# Mutating a nanobody against a DUF6265 domain

A glutamate on one of the target's strands stands out in this site: it is a charged residue with largely hydrophobic neighbors, and the nanobody's CDR3 loop lies across it. The target is a DUF6265 domain-containing protein from Sphingomonadales.

Target sequence: MGALLVLATGAALALAGDTATLPDWMAGCWVSETEGEWVEECWTPARGGIMLGTNRTGKRSGGESPAGWEMMQIGPVHPDAEPAVRGLAFRASLRGSPWTAFERVAGTAPGVTFLNTGHDYPQRIHYWREGELLKAEVSLADGSESMKWTFRKAE

Starting nanobody: DVQLVESGGGLVQAGGSLRLSCAASGFTFSNYWMYWGRQAPGKGREWVSGILLSNSHTAYASSVKGRFTISRDNAKNTLYLQMNNLKPEDTALYYCVKAMRGPFAGLRDEGYFDYWGQGTQVTVSS

In silico complex, binder last:
């Protein structure tokens, strides 16, 4: 009794309790507008150990051109493993293309960070809240080539 | 009001060099990824080269790697393509492209490219 607890304290980013590890604070529909372009991102509330997301991007002016779109999922890396080692991954598909996975990593910054150093770009995905806002950043693993969005709740 | 104006094309013999320029306006150039595309007569569009927000991260199609160099001057709102050792198969209409800001598009993803210039013709004689 006890040898197993040493492993849970030192290395695992997968925290106990699926609901406690999912970023439920991202739930809802969010909009960012910059230079005549809009980005809409929606996430389902955490349920059944996962969150599902969508992203659309388009132009504000005139009749709208067809939007770009992406689908996303946040859920366990190993859903059948013990809770402490299930892990958490962010998965994205650009218009139905093969999914790319980014695994959650520990950090000192508020929010949640996902990483895939084998991907060309992005390699790092970071979400956090600032009051009523949802903030998102993508970058290379070292934080360079950063792109950021400031999202407000959709009206 | 995005405008992308390519220049620097022309007729050149095989083995020669050209430098393409793209003057950009109507947006904050330094905040957007850029790339060059091309279309040869009777063929579909081909991604040629892309660049993130700085000259530190670039990518190239295998057919041009080692011969072409993409660069940007964010102070002048200008994108460049230096083309060396040109081959007849490089003959195409070359386009400057502003990438839309999709959060998970990679540098080689062409699906979010909503803003294309009118193109500049490059013709390489054998």
């Amino acid at each position: 009794m006890g040898a197993l607890l040493v492993l849970a304290t030192g290395a695992a980013l997968a925290l106990a309790g699926d609901t406690a590890t999912l970023p439920d604070w991202m739930a809802g529909c969010w909009v960012s507008e910059t230079e005549g372009e809009w980005v809409e991102e929606c996430w389902t509330p955490a349920r059944g150990g996962i969150m599902l997301g969508t992203n659309r991007t388009g132009k504000r002016s005139g009749g709208e051109s067809p939007a770009g779109w992406e689908m996303m999922q946040i859920g366990p890396v190993h859903p059948d493993a013990e809770p402490a080692v299930r892990g958490l991954a962010f998965r994205a598909s650009l218009r139905g293309s093969p999914w790319t996975a980014f695994e959650r990593v520990a950090g000192t910054a508020p929010g949640v960070t996902f990483l895939n150093t084998g991907h060309d770009y992005p390699q790092r995905i970071h979400y956090w809240r600032e009051g009523e806002l949802l903030k998102a950043e993508v970058s290379l693993a070292d934080g360079s080539e950063s792109m950021k969005w400031t999202f407000r709740k959709a009206e | 009001d995005v405008q992308l104006v390519e220049s620097g094309g022309g007729l050149v013999q095989a083995g020669g060099s050209l430098r393409l320029s793209c003057a950009a306006s109507g947006f904050t150039f330094s905040n957007y990824w850029m790339y060059w595309g091309r279309q040869a007569p009777g063929k579909g569009r081909e991604w040629v080269s892309g660049i993130l927000l700085s000259n530190s991260h670039t990518a190239y199609a295998s057919s041009v790697k080692g011969r072409f160099t993409i660069s940007r001057d964010n102070a002048k709102n200008t994108l460049y393509l230096q083309m060396n050792n040109l081959k007849p198969e490089d003959t195409a209409l070359y386009y400057c492209v502003k990438a839309m800001r999709g959060p998970f598009a990679g540098l080689r993803d062409e699906g979010y490219f909503d803003y294309w210039g009118q193109g500049t013709q490059v013709t390489v004689s054998s």

All structures were predicted, and every effect on binding was computed from them, not measured. Numbering is sequential along each chain and follows no antibody scheme. Each step mutated the best nanobody so far, called the reference, and was compared with it.

## Step 1: Y112F

Binder Tyr112, in CDR3, packed against target Gly68, Leu94 and that glutamate, Glu70. It also hydrogen-bonded to Glu70 and the Trp69 backbone. Y112F was predicted to be neutral, and the reference stayed. Phenylalanine lost the hydrogen bonds but kept the packing and added target Thr57 and Arg95, suggesting that the ring mattered more than the hydroxyl.

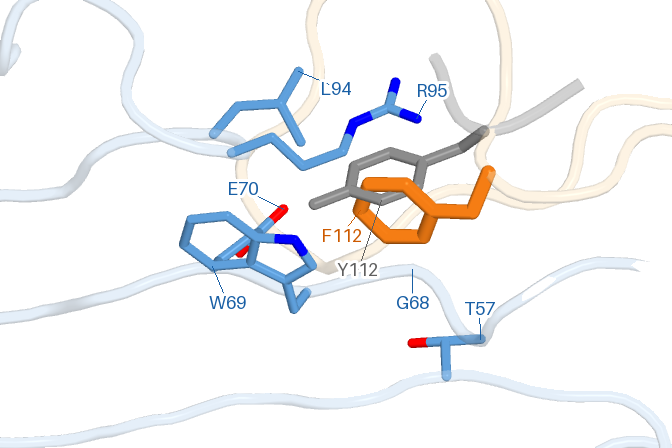
Y112F beside target Gly68, Trp69, Glu70 and Leu94, with the old side chain gray, the new one orange and target residues blue. Throughout, dashed lines are the polar contacts of just the one model drawn; some don't hold up in repeat predictions, and the text doesn't count them.

## Step 2: W33F

Binder Trp33, in CDR1, rested on target Tyr121 and Met147. With W33F, computed binding went up, and this became the reference. Phenylalanine kept both partners. Elsewhere, binder Tyr32 gained packing on target Glu37, and binder Arg101 formed backbone hydrogen bonds with Glu37 and Trp149, while binder Tyr112 lost its bond to Trp69. The smaller ring may have let the loops settle closer.

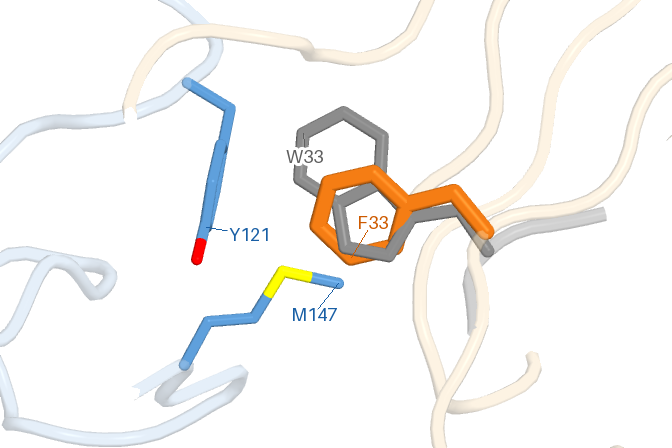
W33F with target Tyr121 and Met147.

## Step 3: Y115W

Binder Tyr115, in CDR3, had no consistent target contact in this reference. Y115W left computed binding essentially unchanged and was dropped. Tryptophan found no stable partner either, so its extra surface probably went unused.

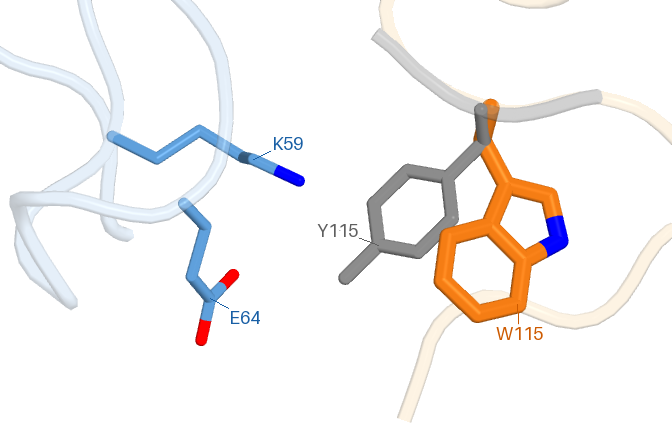
Y115W near target Lys59 and Glu64.

## Step 4: P103N

Binder Pro103, in CDR3, lay against target Asn55 and Trp149. The calculation neither favored nor disfavored P103N, so proline stayed. Asparagine gave up that packing for a hydrogen bond to target Glu41, apparently an even trade.

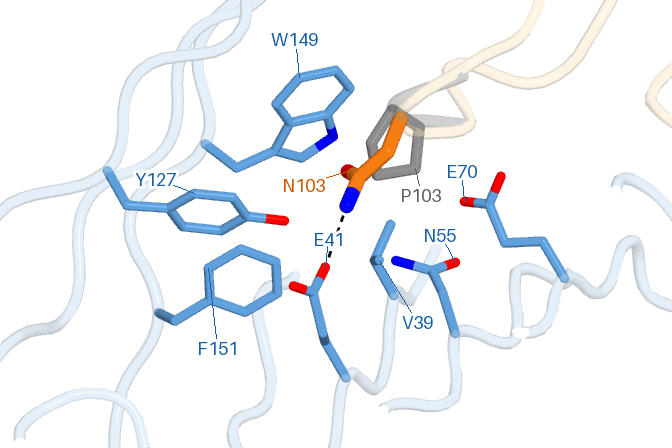
P103N among target Glu41, Asn55, Glu70 and Trp149.

## Step 5: L107F

Binder Leu107, in CDR3, only grazed target Asp120. L107F was predicted to improve binding and was carried forward. Phenylalanine packed on both Asp120 and Tyr121, plausibly because the larger ring bridged a gap to this target loop. Binder Tyr32 also gained a hydrogen bond to target Glu37, and binder His57 gained packing and a hydrogen bond with Glu145.

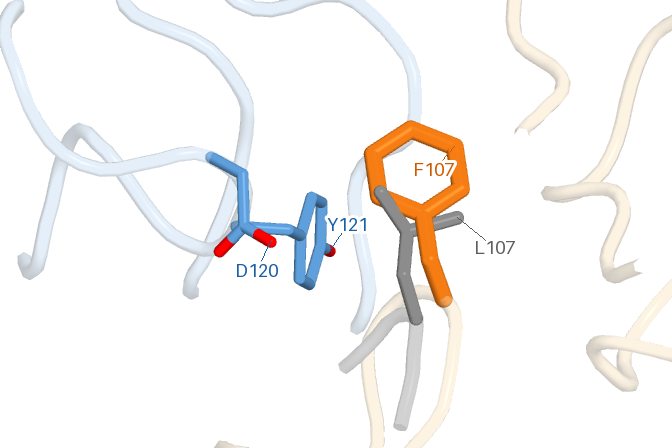
L107F with target Asp120 and Tyr121.

## Step 6: P103K and F104M

Binder Pro103 still touched target Asn55 and Trp149. Its neighbor Phe104 sat against target Glu70 and a hydrophobic patch of Phe90, Ala92, Leu94, Phe102, Pro122 and Ile125. Together, P103K and F104M were predicted to be beneficial, and the pair entered the reference.

Lys103 formed salt bridges with target Glu41 and Glu70 and packed on Val138 and Trp149. Met104 kept most of the patch, though not Phe90 or Ile125, and both new residues hydrogen-bonded to Glu70 through the backbone. Smaller contacts shifted around binder Arg101, Tyr112 and Tyr115.

Lysine suits such a spot, since its hydrocarbon stem can cover nonpolar surface while its charged tip meets carboxylates. Neither mutation was tried alone, however, so the gain belongs to the pair.

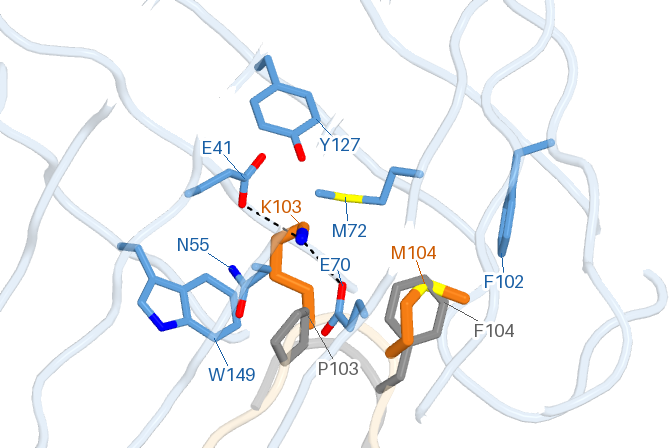
P103K and F104M with target Glu41, Glu70, Phe102 and Trp149.

## Step 7: R101F

Binder Arg101, in CDR3, packed on target Met147, hydrogen-bonded to the Lys148 backbone and made a backbone hydrogen bond with Glu37. With R101F, computed binding went down, so arginine stayed.

Phenylalanine packed more widely, on target Thr34, Met147, Lys148 and Trp149, but lost the bond to Lys148. Despite new contacts elsewhere, binder Tyr32 also let go of Glu37, and Lys103 lost its backbone bond to Glu70. These polar contacts, and perhaps the positive charge, were probably worth more than the added packing.

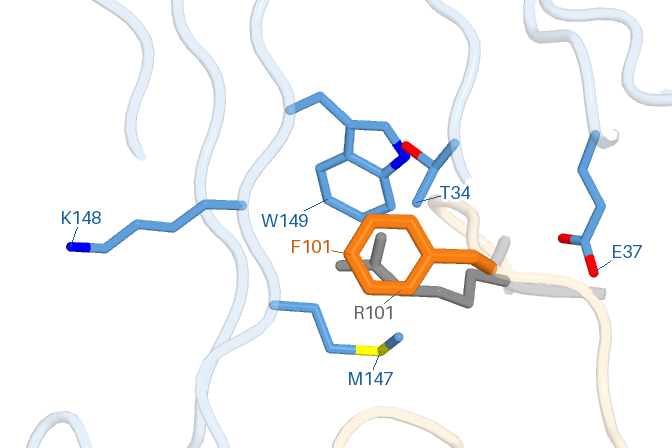
R101F with target Thr34, Glu37, Met147, Lys148 and Trp149.

## Step 8: S54T

Binder Ser54, in CDR2, hydrogen-bonded to target Glu145 through both backbone and side chain. S54T was predicted to be neutral and was not kept. Threonine preserved both bonds, and its added packing on Glu145 apparently counted for little.

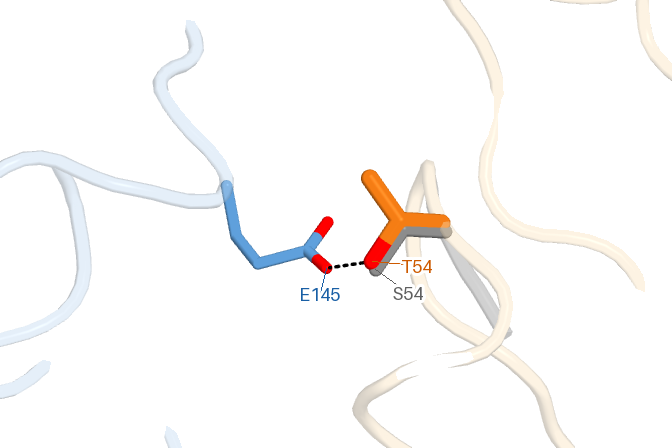
S54T with target Glu145.

## Step 9: S54K

S54K placed a positive charge where binder Ser54 bonded to target Glu145. Computed binding held steady, as did the reference. Lysine kept the backbone bond and lay against Glu145 without forming a salt bridge. A nearby opposite charge did not guarantee an ion pair.

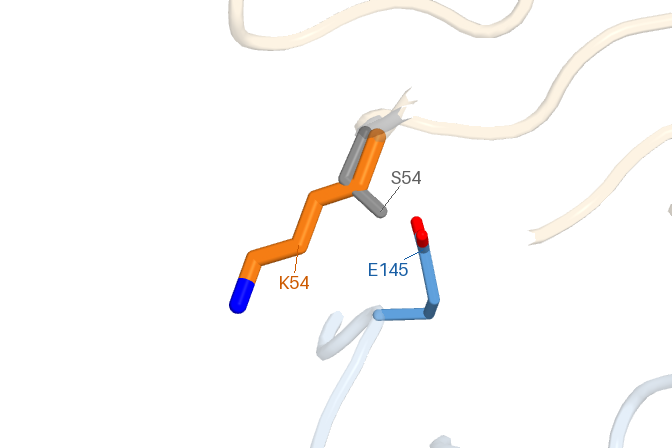
S54K with target Glu145.

## Step 10: F27Y

Binder Phe27, in CDR1, made only glancing contact with target Glu35. F27Y had no appreciable predicted effect and was set aside. Tyrosine remained just as peripheral, and its hydroxyl found no target partner.

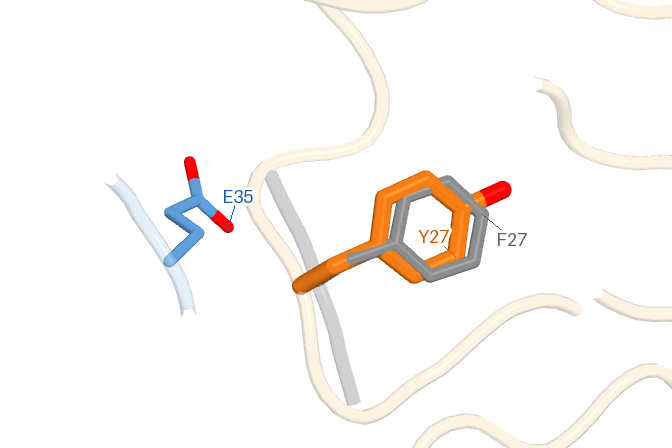
F27Y near target Glu35.

## Step 11: H57S

Binder His57, in CDR2, packed on target Leu140 and Glu145 and hydrogen-bonded to the latter. The calculation was indifferent to H57S, so histidine remained. Serine lost Leu140 but kept both interactions with Glu145, while binder Phe107 regained a Tyr121 contact that had lapsed. A small hydrogen-bond donor seemed sufficient.

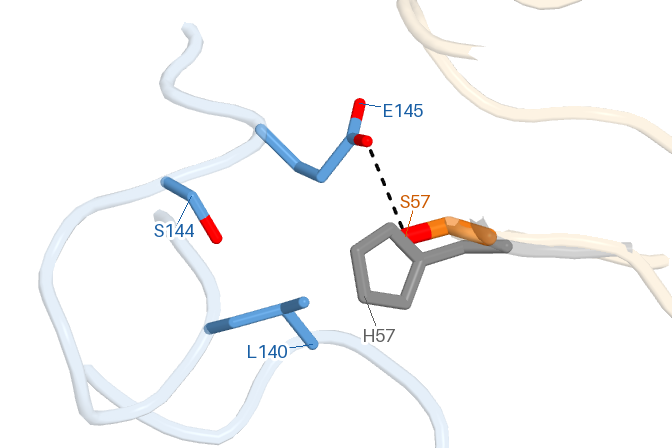
H57S with target Leu140, Ser144 and Glu145.

## Step 12: L52I and S54G

In CDR2, binder Leu52 packed on target Tyr121 and Glu145, while Ser54 hydrogen-bonded to Glu145. Combining L52I and S54G was predicted to impair binding, and both were discarded.

Isoleucine kept leucine's partners and added target Leu140, while glycine retained only the backbone bond. Binder His57 lost its hold on Glu145, and Asp114 replaced Tyr115 at target Lys59. Branching at 52 or flexibility at 54 may have unsettled the loop, but the effects could not be separated.

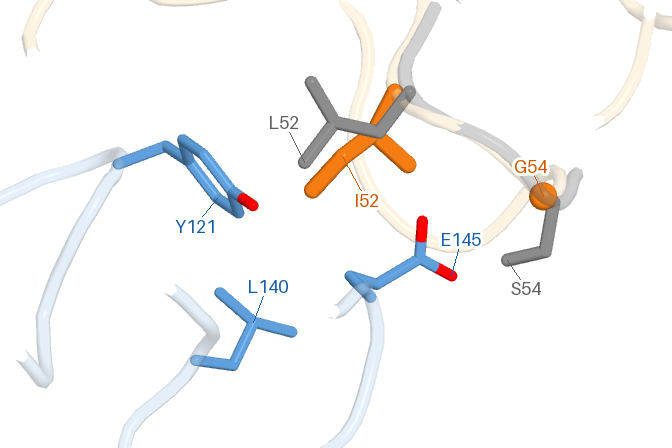
L52I and S54G with target Tyr121, Leu140 and Glu145.

## Step 13: S54L

S54L removed the hydroxyl with which binder Ser54 bonded to target Glu145. The mutation was predicted to be neutral, and serine stayed. Like lysine, leucine kept the backbone bond and packed on Glu145. The hydroxyl therefore looked dispensable, and its loss alone was unlikely to explain step 12.

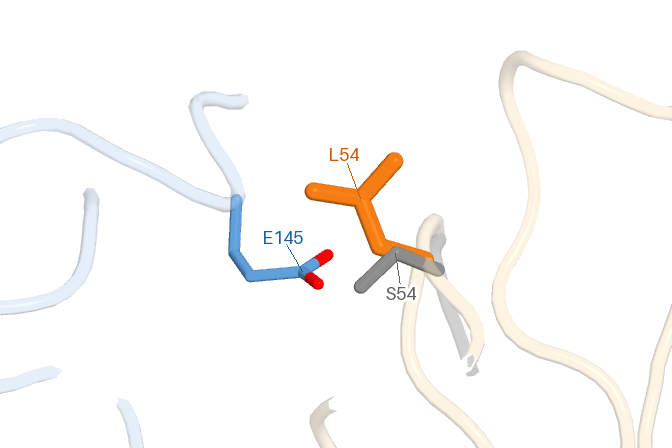
S54L with target Glu145.

## Step 14: D109P

Binder Asp109, in CDR3, leaned on target Leu94. Computed binding stayed level with D109P, which was not adopted. Proline made no lasting target contact, but binder Glu110 took over at Leu94. This and other shifts nearby may have offset the loss.

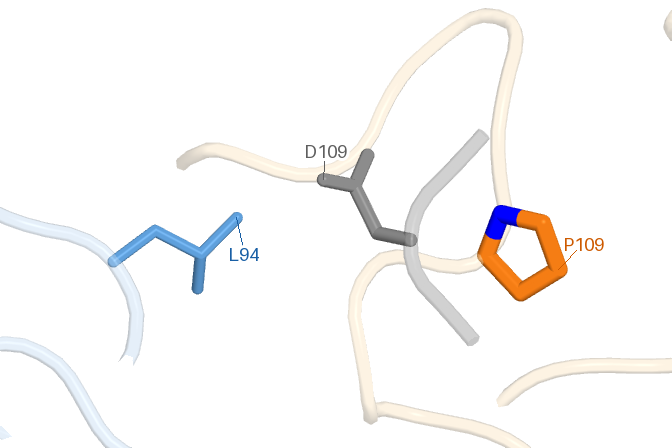
D109P near target Leu94.

## Step 15: L52P

L52P shortened and constrained binder Leu52, which touched target Tyr121 and Glu145. It was predicted to be neutral, leaving the reference in place. Proline kept only Glu145, and binder Phe107 moved from Asp120 to Tyr121. Binder Ser56 replaced His57 in bonding to Glu145, and Arg108 formed a salt bridge with target Asp120. Neighbors again seemed to compensate.

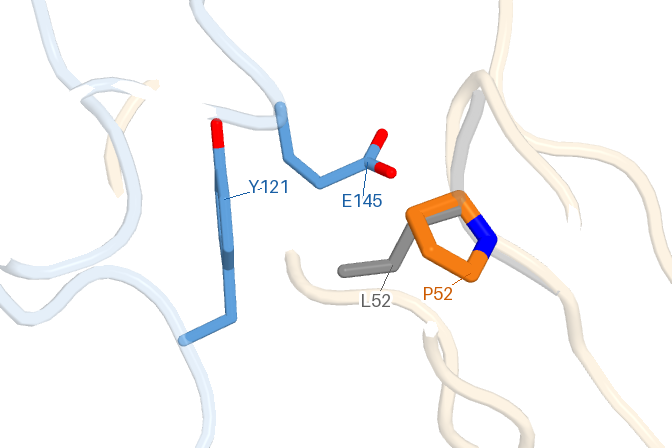
L52P with target Tyr121 and Glu145.

## The final nanobody

The best design was the reference from step 6, carrying W33F, P103K, F104M and L107F. Its computed binding was far better than the starting nanobody's, and its interface was predicted with confidence.

Final sequence: DVQLVESGGGLVQAGGSLRLSCAASGFTFSNYFMYWGRQAPGKGREWVSGILLSNSHTAYASSVKGRFTISRDNAKNTLYLQMNNLKPEDTALYYCVKAMRGKMAGFRDEGYFDYWGQGTQVTVSS

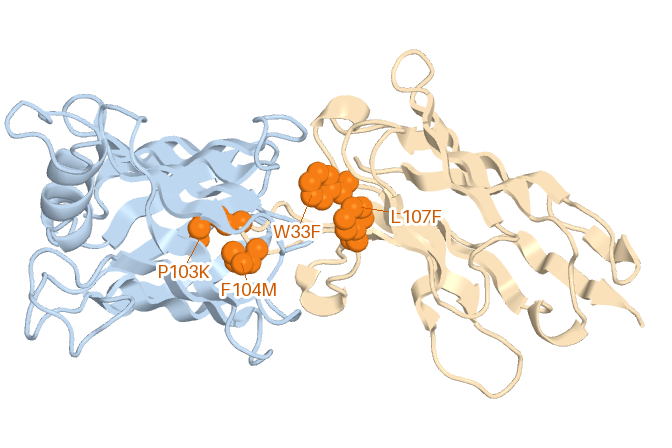
The final complex, with the target pale blue, the binder pale orange and side chains that differ from the start as orange spheres.

## What this target wants

The predictions favor a CDR3 that matches the target's mix of acidic and hydrophobic surface. Lysine at binder 103, reaching target Glu41 and Glu70, was favored together with methionine at 104 on the patch around Ala92, Leu94 and Phe102. They also favor arginine at binder 101, bonded to the target's Lys148 backbone, and phenylalanine at 107 against the Asp120 loop. Either tyrosine or phenylalanine served at 112.

In CDR1, the calculation prefers phenylalanine to tryptophan at binder 33, against target Tyr121 and Met147. Binder Thr28, Tyr32 and Lys98 supplied polar contacts to target Glu35 and Glu37, though they were never varied. CDR2 held target Glu145 partly through its backbone and tolerated several side chains.

The predictions argue against phenylalanine at binder 101 and against pairing isoleucine at 52 with glycine at 54. They showed no benefit from larger rings or added groups at the peripheral positions 27 and 115.